Researcher: The target is a DUF4198 domain-containing protein from a Solirubrobacterales bacterium, possibly just one domain of it, and the binder is a nanobody.

Target sequence: MPATFVIRAGERLSPSSVSSPAFLAVQLTVVSADGRPHRGLLRAPKAYSLSVASGGRASVLVPGLRAGRYGLEIDGARRGTLIIGAAPGP

Starting nanobody: QVQLQESGGGLVQAGGSLRLSCAASGNIYRIYAMGWYRQAPGKEREFVAGITSDGDTDYADSVKGRFTISRDNAKNTVYLQMNSLKPEDTAVYYCAVVASLRGSPSRVSTYWGQGTQVTVSS

Co-folded model of the target and the binder:
């Protein structure tokens, strides 16, 4: 299941949140569309890091996660959210 | 290559029970998660229940309290105990397994079963 975030000028993510199904593998992709290199970090039970070259993209495979909201940091600042499955709860 | 063998579906009257099984086999390096999705005619496939390799579980609100997911790690098998079945539970139930293979241990993929029909008559 793909989940793609594009870094635009002003370090703004587009979209700022992406939804993916629970307990399925997710291909997390971060794209540099601002001409600068970036580091991404998804804060899940394990941290998943990406190094994105200027004008490039990077991907990481995230194994299935429980339903929840997981923060995506770009260069150390929370810029996006990966929303997995049903919102909080069963 | 991962083979998923689903079983336990069938026809049952409302209020009844069924237990679904899904056994994963093949050149599996690691299983990260297992779960069940379902699809009724004319509807999108929806999450039912999931379990991680660490034993953490989640359920869709519509089945919470009626369905129980469990796994047998020695058999690479996931189970769905479905109690107090309702006609709205009628669907094809699909096993999903998140795993990596021995030939590519870092490449994680989702593997789907062929589906098993559950029909709950009123």
């Amino acid at each position: 299941m793909p989940a793609t975030f594009v870094i635009r000028a002003g370090e703004r993510l587009s979209p700022s949140s992406v939804s993916s199904p629970a307990f399925l593998a997710v291909q997390l992709t971060v794209v540099s569309a601002d001409g600068r290199p970036h580091r991404g970090l998804l804060r899940a039970p394990k941290a998943y890091s990406l190094s994105v070259a200027s004008g490039g993209r990077a991907s990481v495979l995230v194994p299935g996660l429980r339903a929840g909201r997981y923060g995506l940091e770009i260069d150390g600042a929370r810029r996006g959210t990966l929303i997995i499955g049903a919102a909080p709860g069963p | 290559q991962v083979q998923l063998q689903e079983s336990g579906g069938g026809l049952v009257q409302a209020g009844g029970s069924l237990r679904l099984s899904c056994a994963a086999s093949g050149n599996i390096y690691r299983i990260y998660a297992m779960g069940w999705y379902r699809q009724a005619p004319g509807k999108e496939r929806e999450f039912v229940a999931g379990i991680t390799s660490d034993g953490d579980t989640d359920y869709a609100d519509s089945v919470k309290g009626r369905f129980t997911i469990s796994r047998d790690n020695a058999k690479n098998t996931v189970y769905l105990q479905m109690n107090s079945l309702k006609p709205e539970d009628t669907a094809v139930y699909y096993c999903a397994v998140v795993a990596s293979l021995r030939g590519s241990p870092s490449r994680v993929s989702t593997y789907w079963g062929q589906g098993t029909q559950v029909t709950v008559s009123s």

How does this design sit?

Modeller: Every structure and binding effect here is a model prediction, not an experimental finding. Numbering is sequential along each chain, with no antibody scheme.

The nanobody's framework residues Y37, F47 and W112 cover the target's loop from P21 to L24, with Y37 hydrogen-bonding to the A22 backbone. In CDR2, T52 and D58 lie against target F23, while D56, T57 and D58 gather around R66, which forms a salt bridge with D58. Y32 in CDR1 and V98 and V108 in CDR3 meet target P63. V98 also touches L24 and A25, and the binder's T110 hydrogen-bonds to the A25 backbone.

Researcher: Each candidate makes one swap in the parent sequence, the best design so far. What does G50K, in CDR2, do to complex formation?

Modeller: Complex formation is predicted to be strongly disfavoured. The binder's G50 only grazes target F23, and with lysine there is no reliable pose. A long, charged side chain probably has no room beside that ring.

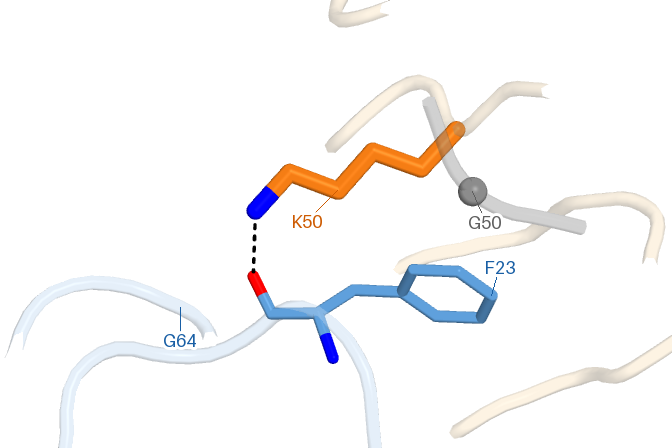
G50K near target F23 and G64, with the old residue gray, the new one orange and the target's residues blue. Throughout, dashed lines are the polar contacts of just the one model drawn; the description keeps to bonds found in a majority of the models.

Researcher: Is V98F, in CDR3, a weaker or stronger partner for the target?

Modeller: Much weaker, according to the prediction. Valine nestles among target L24, A25 and P63, whereas the phenylalanine candidate finds no convincing placement. The ring is hydrophobic too, but may be too large for that space.

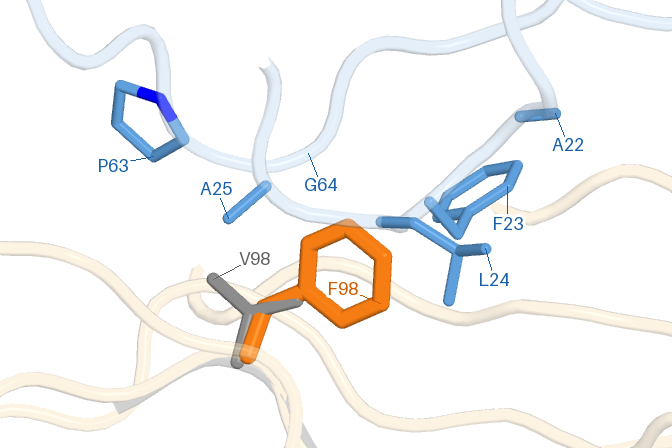
V98F laid onto the parent's pose, near target L24, A25 and P63.

Researcher: Would one anticipate G50D to bind less well than the parent sequence?

Modeller: Yes, far weaker binding is anticipated. Glycine's light touch on target F23 gives way to an uncertain complex. Aspartate is shorter than lysine and opposite in charge, so the shared problem may be having a side chain at all.

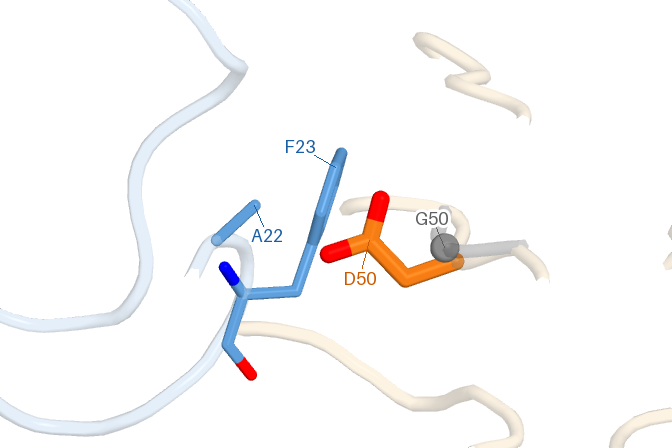
G50D laid onto the parent's pose, near target A22 and F23.

Researcher: Is binding enhanced by V98A?

Modeller: No, predicted binding is diminished, though less than with phenylalanine. No dependable pose emerges. Alanine lacks the two methyl branches that valine offers target L24, A25 and P63, so it probably underfills the site.

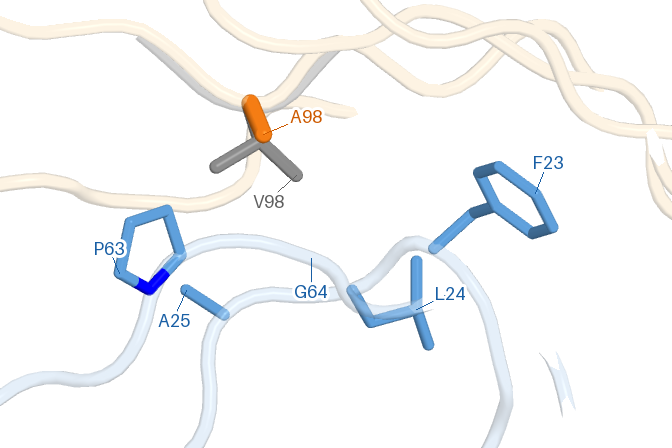
V98A laid onto the parent's pose, near target L24, A25 and P63.

Researcher: If T110S were made in CDR3, would the nanobody lose grip?

Modeller: No, its predicted grip stays about the same. Serine keeps a hydroxyl and the hydrogen bond to the target's A25 backbone, so threonine's methyl seems dispensable. Elsewhere, binder D58 loses its salt bridge to target R66, at no evident cost. The parent sequence keeps threonine.

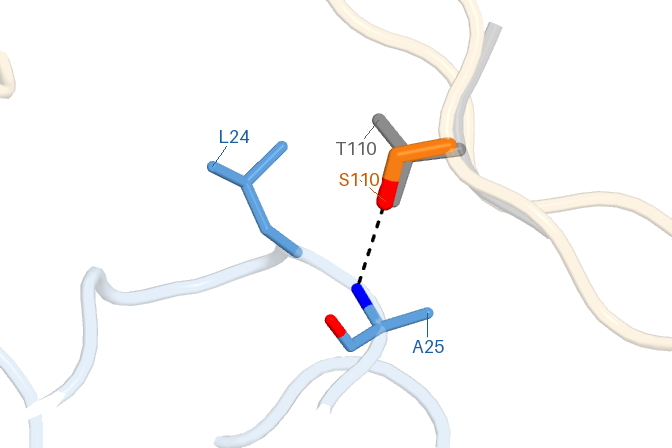
T110S beside target L24 and A25.

Researcher: What is the outlook for complex formation with I51F, in CDR2?

Modeller: It is predicted to be disfavoured. Isoleucine only brushes target F23, yet phenylalanine leaves the docking unresolved. With so little direct contact to lose, the ring may instead disturb how CDR2 packs against the nanobody's own core.

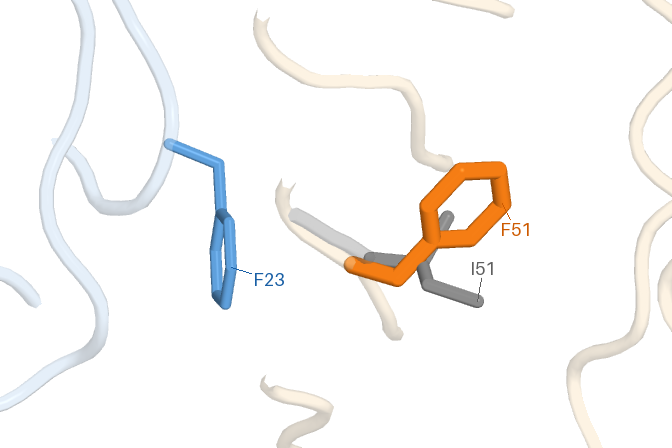
I51F with target F23.

Researcher: Does G50I make a weaker or stronger partner?

Modeller: A far weaker one, it appears from the modelling. A hydrophobic side chain might seem a good neighbour for target F23, which glycine scarcely reaches, but no credible pose results. That points to space as the limit, more than charge.

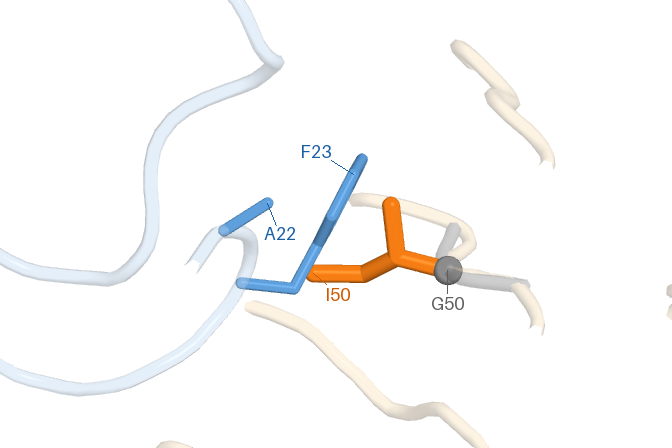
G50I laid onto the parent's pose, near target A22 and F23.

Researcher: Should we expect S104L, in CDR3, to bind less well?

Modeller: No, comparable binding is expected. Neither serine nor leucine makes lasting contact with the target, so the added hydrophobic surface has nothing there to bury against. The swap is not kept.

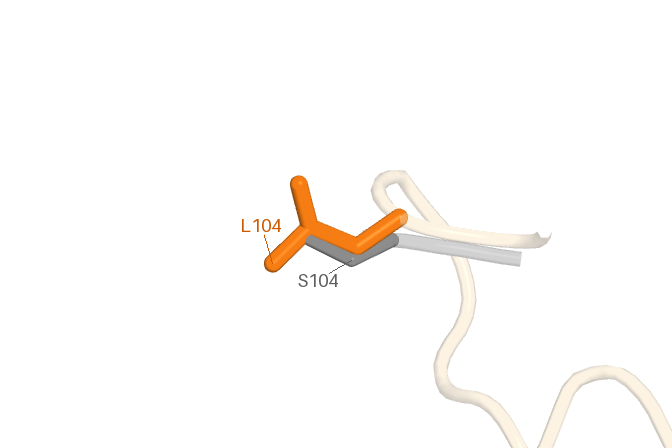
S104L, with no target residue close enough to be drawn.

Researcher: Does V108G, also in CDR3, enhance binding?

Modeller: Yes, predicted binding is enhanced. Valine rests on target P63, while glycine gives that up and only skims A25 and L61. Meanwhile the binder's Y32 gains packing against L61. Removing the side chain may let the surfaces settle closer, or allow CDR3 a more comfortable backbone shape. V108G joins the parent sequence.

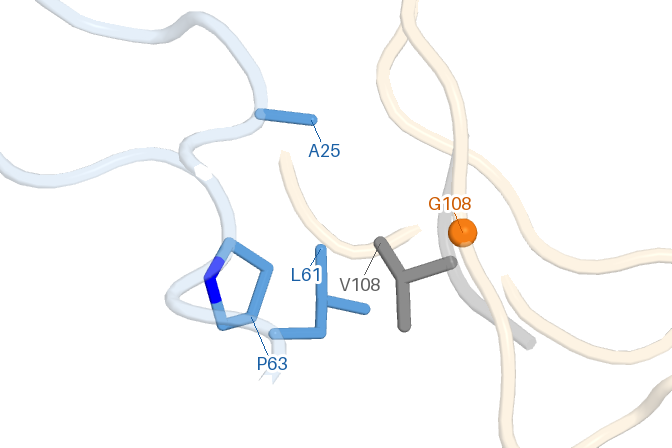
V108G near target A25, L61 and P63.

Researcher: Would that new parent sequence lose grip with I51L?

Modeller: No, the modelled grip is much the same. Leucine, like isoleucine, makes only glancing contact with target F23. The two are equal in size and differ in branching, which may be why leucine is tolerated where phenylalanine is not. Isoleucine stays.

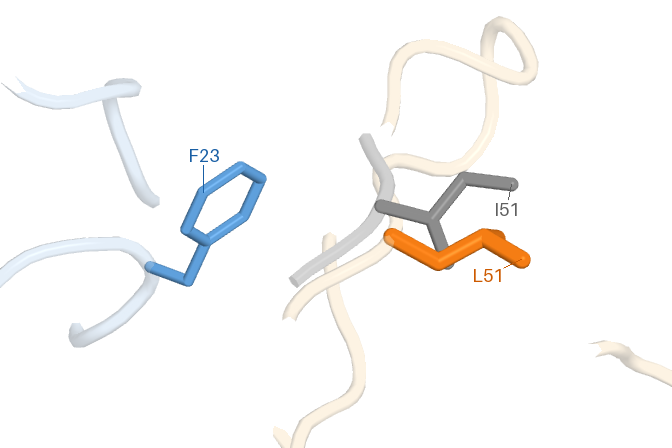
I51L with target F23.

Researcher: How does G50N affect complex formation?

Modeller: It is predicted to be heavily disfavoured, with no trustworthy arrangement replacing glycine's faint contact with target F23. Asparagine is neutral and polar, so positive, negative, hydrophobic and polar side chains all fare alike. The likeliest reading is that F23 needs the gap glycine leaves.

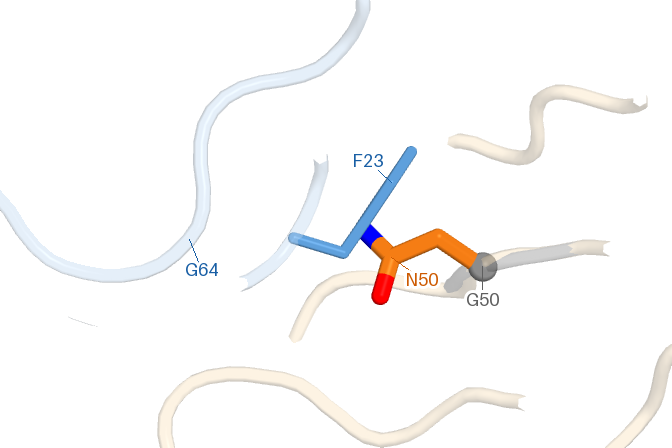
G50N laid onto the parent's pose, near target F23 and G64.

Researcher: Is Y32L, in CDR1, a weaker or stronger partner?

Modeller: Far weaker, the prediction suggests. Tyrosine lies across target L61 and P63, and with leucine the model cannot settle on a complex. Aromatic rings stack well on proline, and a shorter, branched side chain probably cannot span both residues.

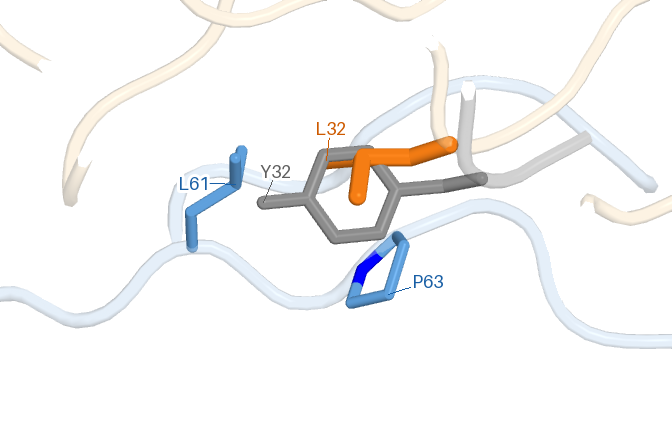
Y32L near target L61 and P63.

Researcher: Would one anticipate poorer binding from D58F, in CDR2?

Modeller: Yes, much poorer binding is anticipated. In this parent sequence, aspartate sits against target F23 and hydrogen-bonds to the A67 backbone. The phenylalanine candidate has no well-defined pose. Its ring cannot make that side-chain bond, adds bulk, and removes a negative charge near target R66, any of which could matter.

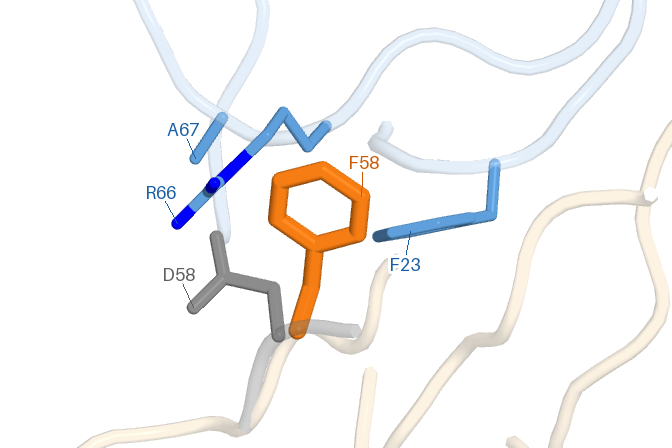
D58F laid onto the parent's pose, near target F23, R66 and A67.

Researcher: Is binding enhanced by S109Y, in CDR3?

Modeller: No, it is predicted to be diminished. Serine and tyrosine both make only marginal contact with target A25, so the large ring gains nothing there. The contacts do not explain the drop.

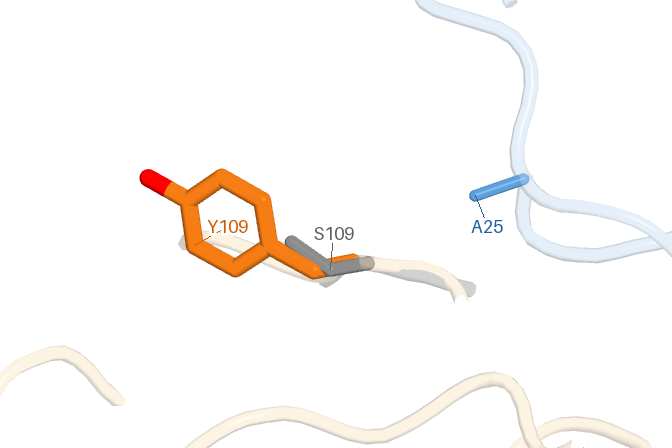
S109Y near target A25.

Researcher: If Y32F were made, would the grip loosen?

Modeller: No, the computed grip stays about the same. Phenylalanine covers target L61 and P63 just as tyrosine does. Set beside the leucine result, this suggests that the ring does the work and the hydroxyl adds little. The parent sequence retains tyrosine.

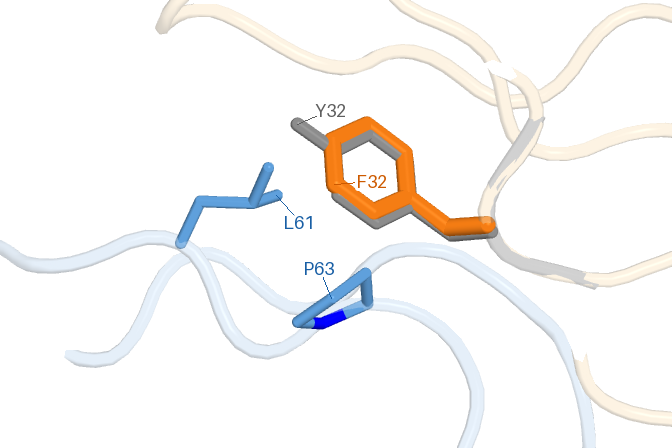
Y32F against target L61 and P63.

Researcher: What happens to complex formation with T52W, in CDR2?

Modeller: It is predicted to be sharply disfavoured. Threonine fits against target F23, while tryptophan leaves the binder's position in doubt. Pairing two aromatic side chains takes room, and the indole probably crowds F23 and the stretch from G64 to R66.

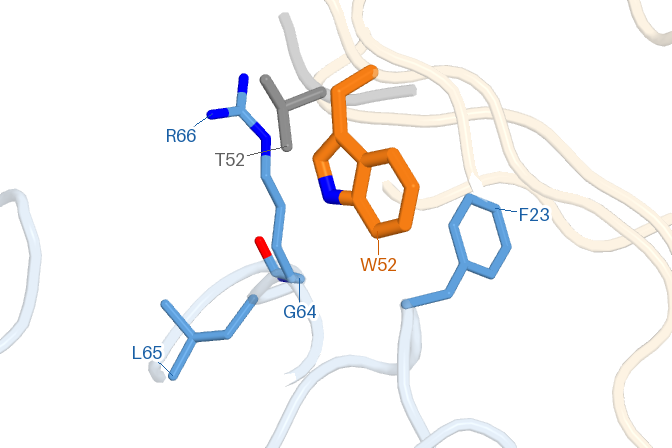
T52W near target F23, G64, L65 and R66.

Researcher: Is the V98Q candidate a weaker or stronger partner?

Modeller: Much weaker, it appears, with no firm pose predicted. Glutamine would put a longer, polar side chain where valine meets the nonpolar target residues L24, A25 and P63. Together with phenylalanine and alanine, it suggests that this site selects for both valine's size and its hydrophobicity.

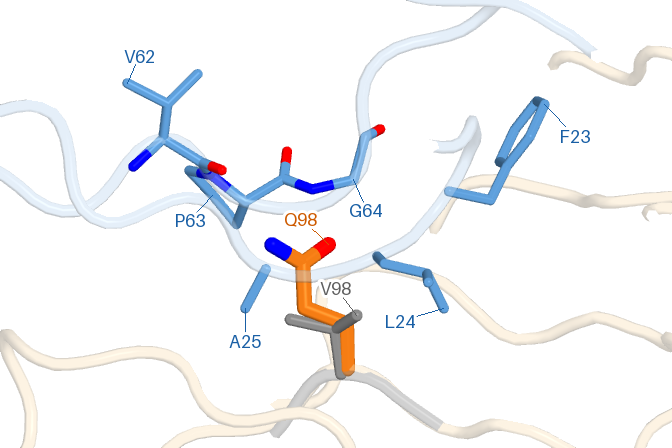
V98Q laid onto the parent's pose, near target L24, A25 and P63.

Researcher: Would A96T, at the start of CDR3, be expected to bind less well?

Modeller: No, one would anticipate better binding. Alanine hardly reaches target L24, whereas threonine packs against it, probably filling a small gap with its branched side chain. The binder's D58 also regains contact with target R66. A96T is carried forward alongside V108G.

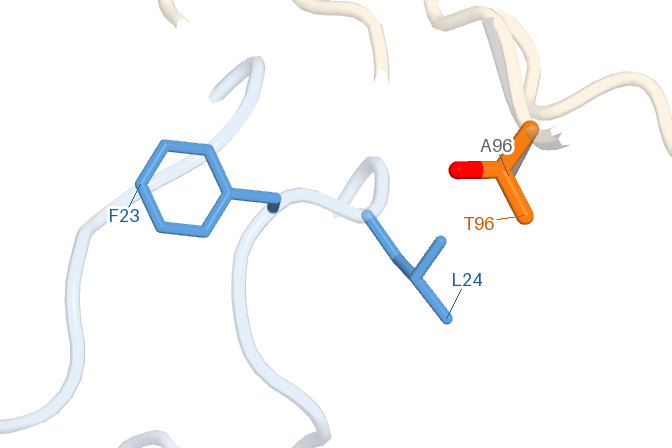
A96T beside target F23 and L24.

Researcher: On that parent sequence, does I51L enhance binding?

Modeller: Yes, this time predicted binding is enhanced, and the swap is kept. Position 51 still only grazes target F23, and the changes lie elsewhere. Binder Y37 trades target P21 for P88, binder R45 also meets P88, and the T57 backbone hydrogen-bonds to target R66.

Leucine may subtly shift how the nanobody sits, though its own contacts do not show how. The same swap is neutral without A96T, so its effect seems to depend on the surrounding sequence.

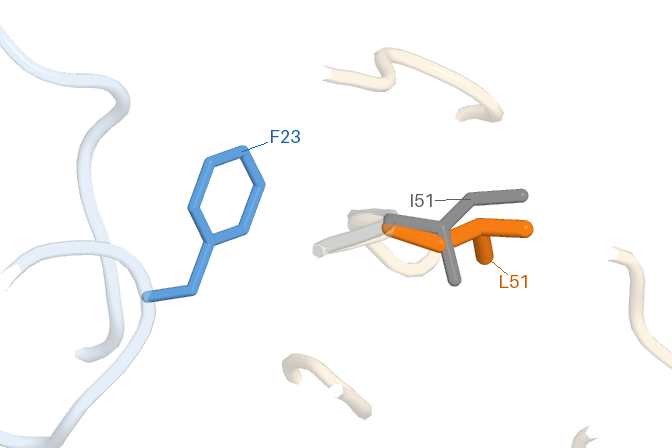
I51L in the parent carrying A96T, with target F23.

Researcher: Which design comes out best overall?

Modeller: The one combining V108G, A96T and I51L. It is predicted to bind far better than the starting design, and its modelled interface is confident.

Its sequence is: QVQLQESGGGLVQAGGSLRLSCAASGNIYRIYAMGWYRQAPGKEREFVAGLTSDGDTDYADSVKGRFTISRDNAKNTVYLQMNSLKPEDTAVYYCTVVASLRGSPSRGSTYWGQGTQVTVSS

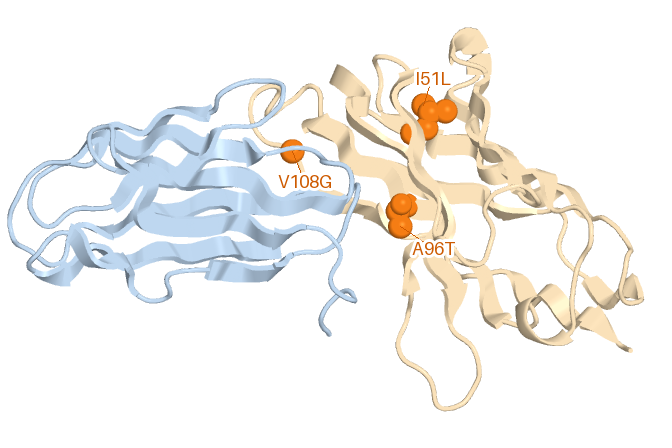
The whole final complex, target pale blue and binder pale orange, with side chains that differ from the start as orange spheres.

Researcher: So what does this target want from a binder?

Modeller: The predictions favour a close, largely nonpolar fit around the target's A22 to A25 loop and its L61 and P63. On the binder, that means an aromatic ring at 32, valine at 98, and threonine over alanine at 96. Glycine at 50 and compact threonine at 52 appear to leave room for target F23. Glycine is preferred to valine at 108, and leucine suits 51 once T96 is present.

The framework residues Y37, F47 and W112 cover the same target loop, with E44, R45, Y37 and W112 reaching A87 or P88, though none of these is tested by a swap. Polar contacts complete the fit. Threonine or serine at binder 110 bonds to the target's A25 backbone, and D56, T57 and D58 surround R66, with D56 supplying the salt bridge in the best design.

The predictions argue against adding a side chain at 50, placing bulky rings at 51, 52, 58, 98 or 109, removing the ring at 32, and making 98 smaller or polar. Extra hydrophobic surface away from the target, as at 104, brings no predicted gain.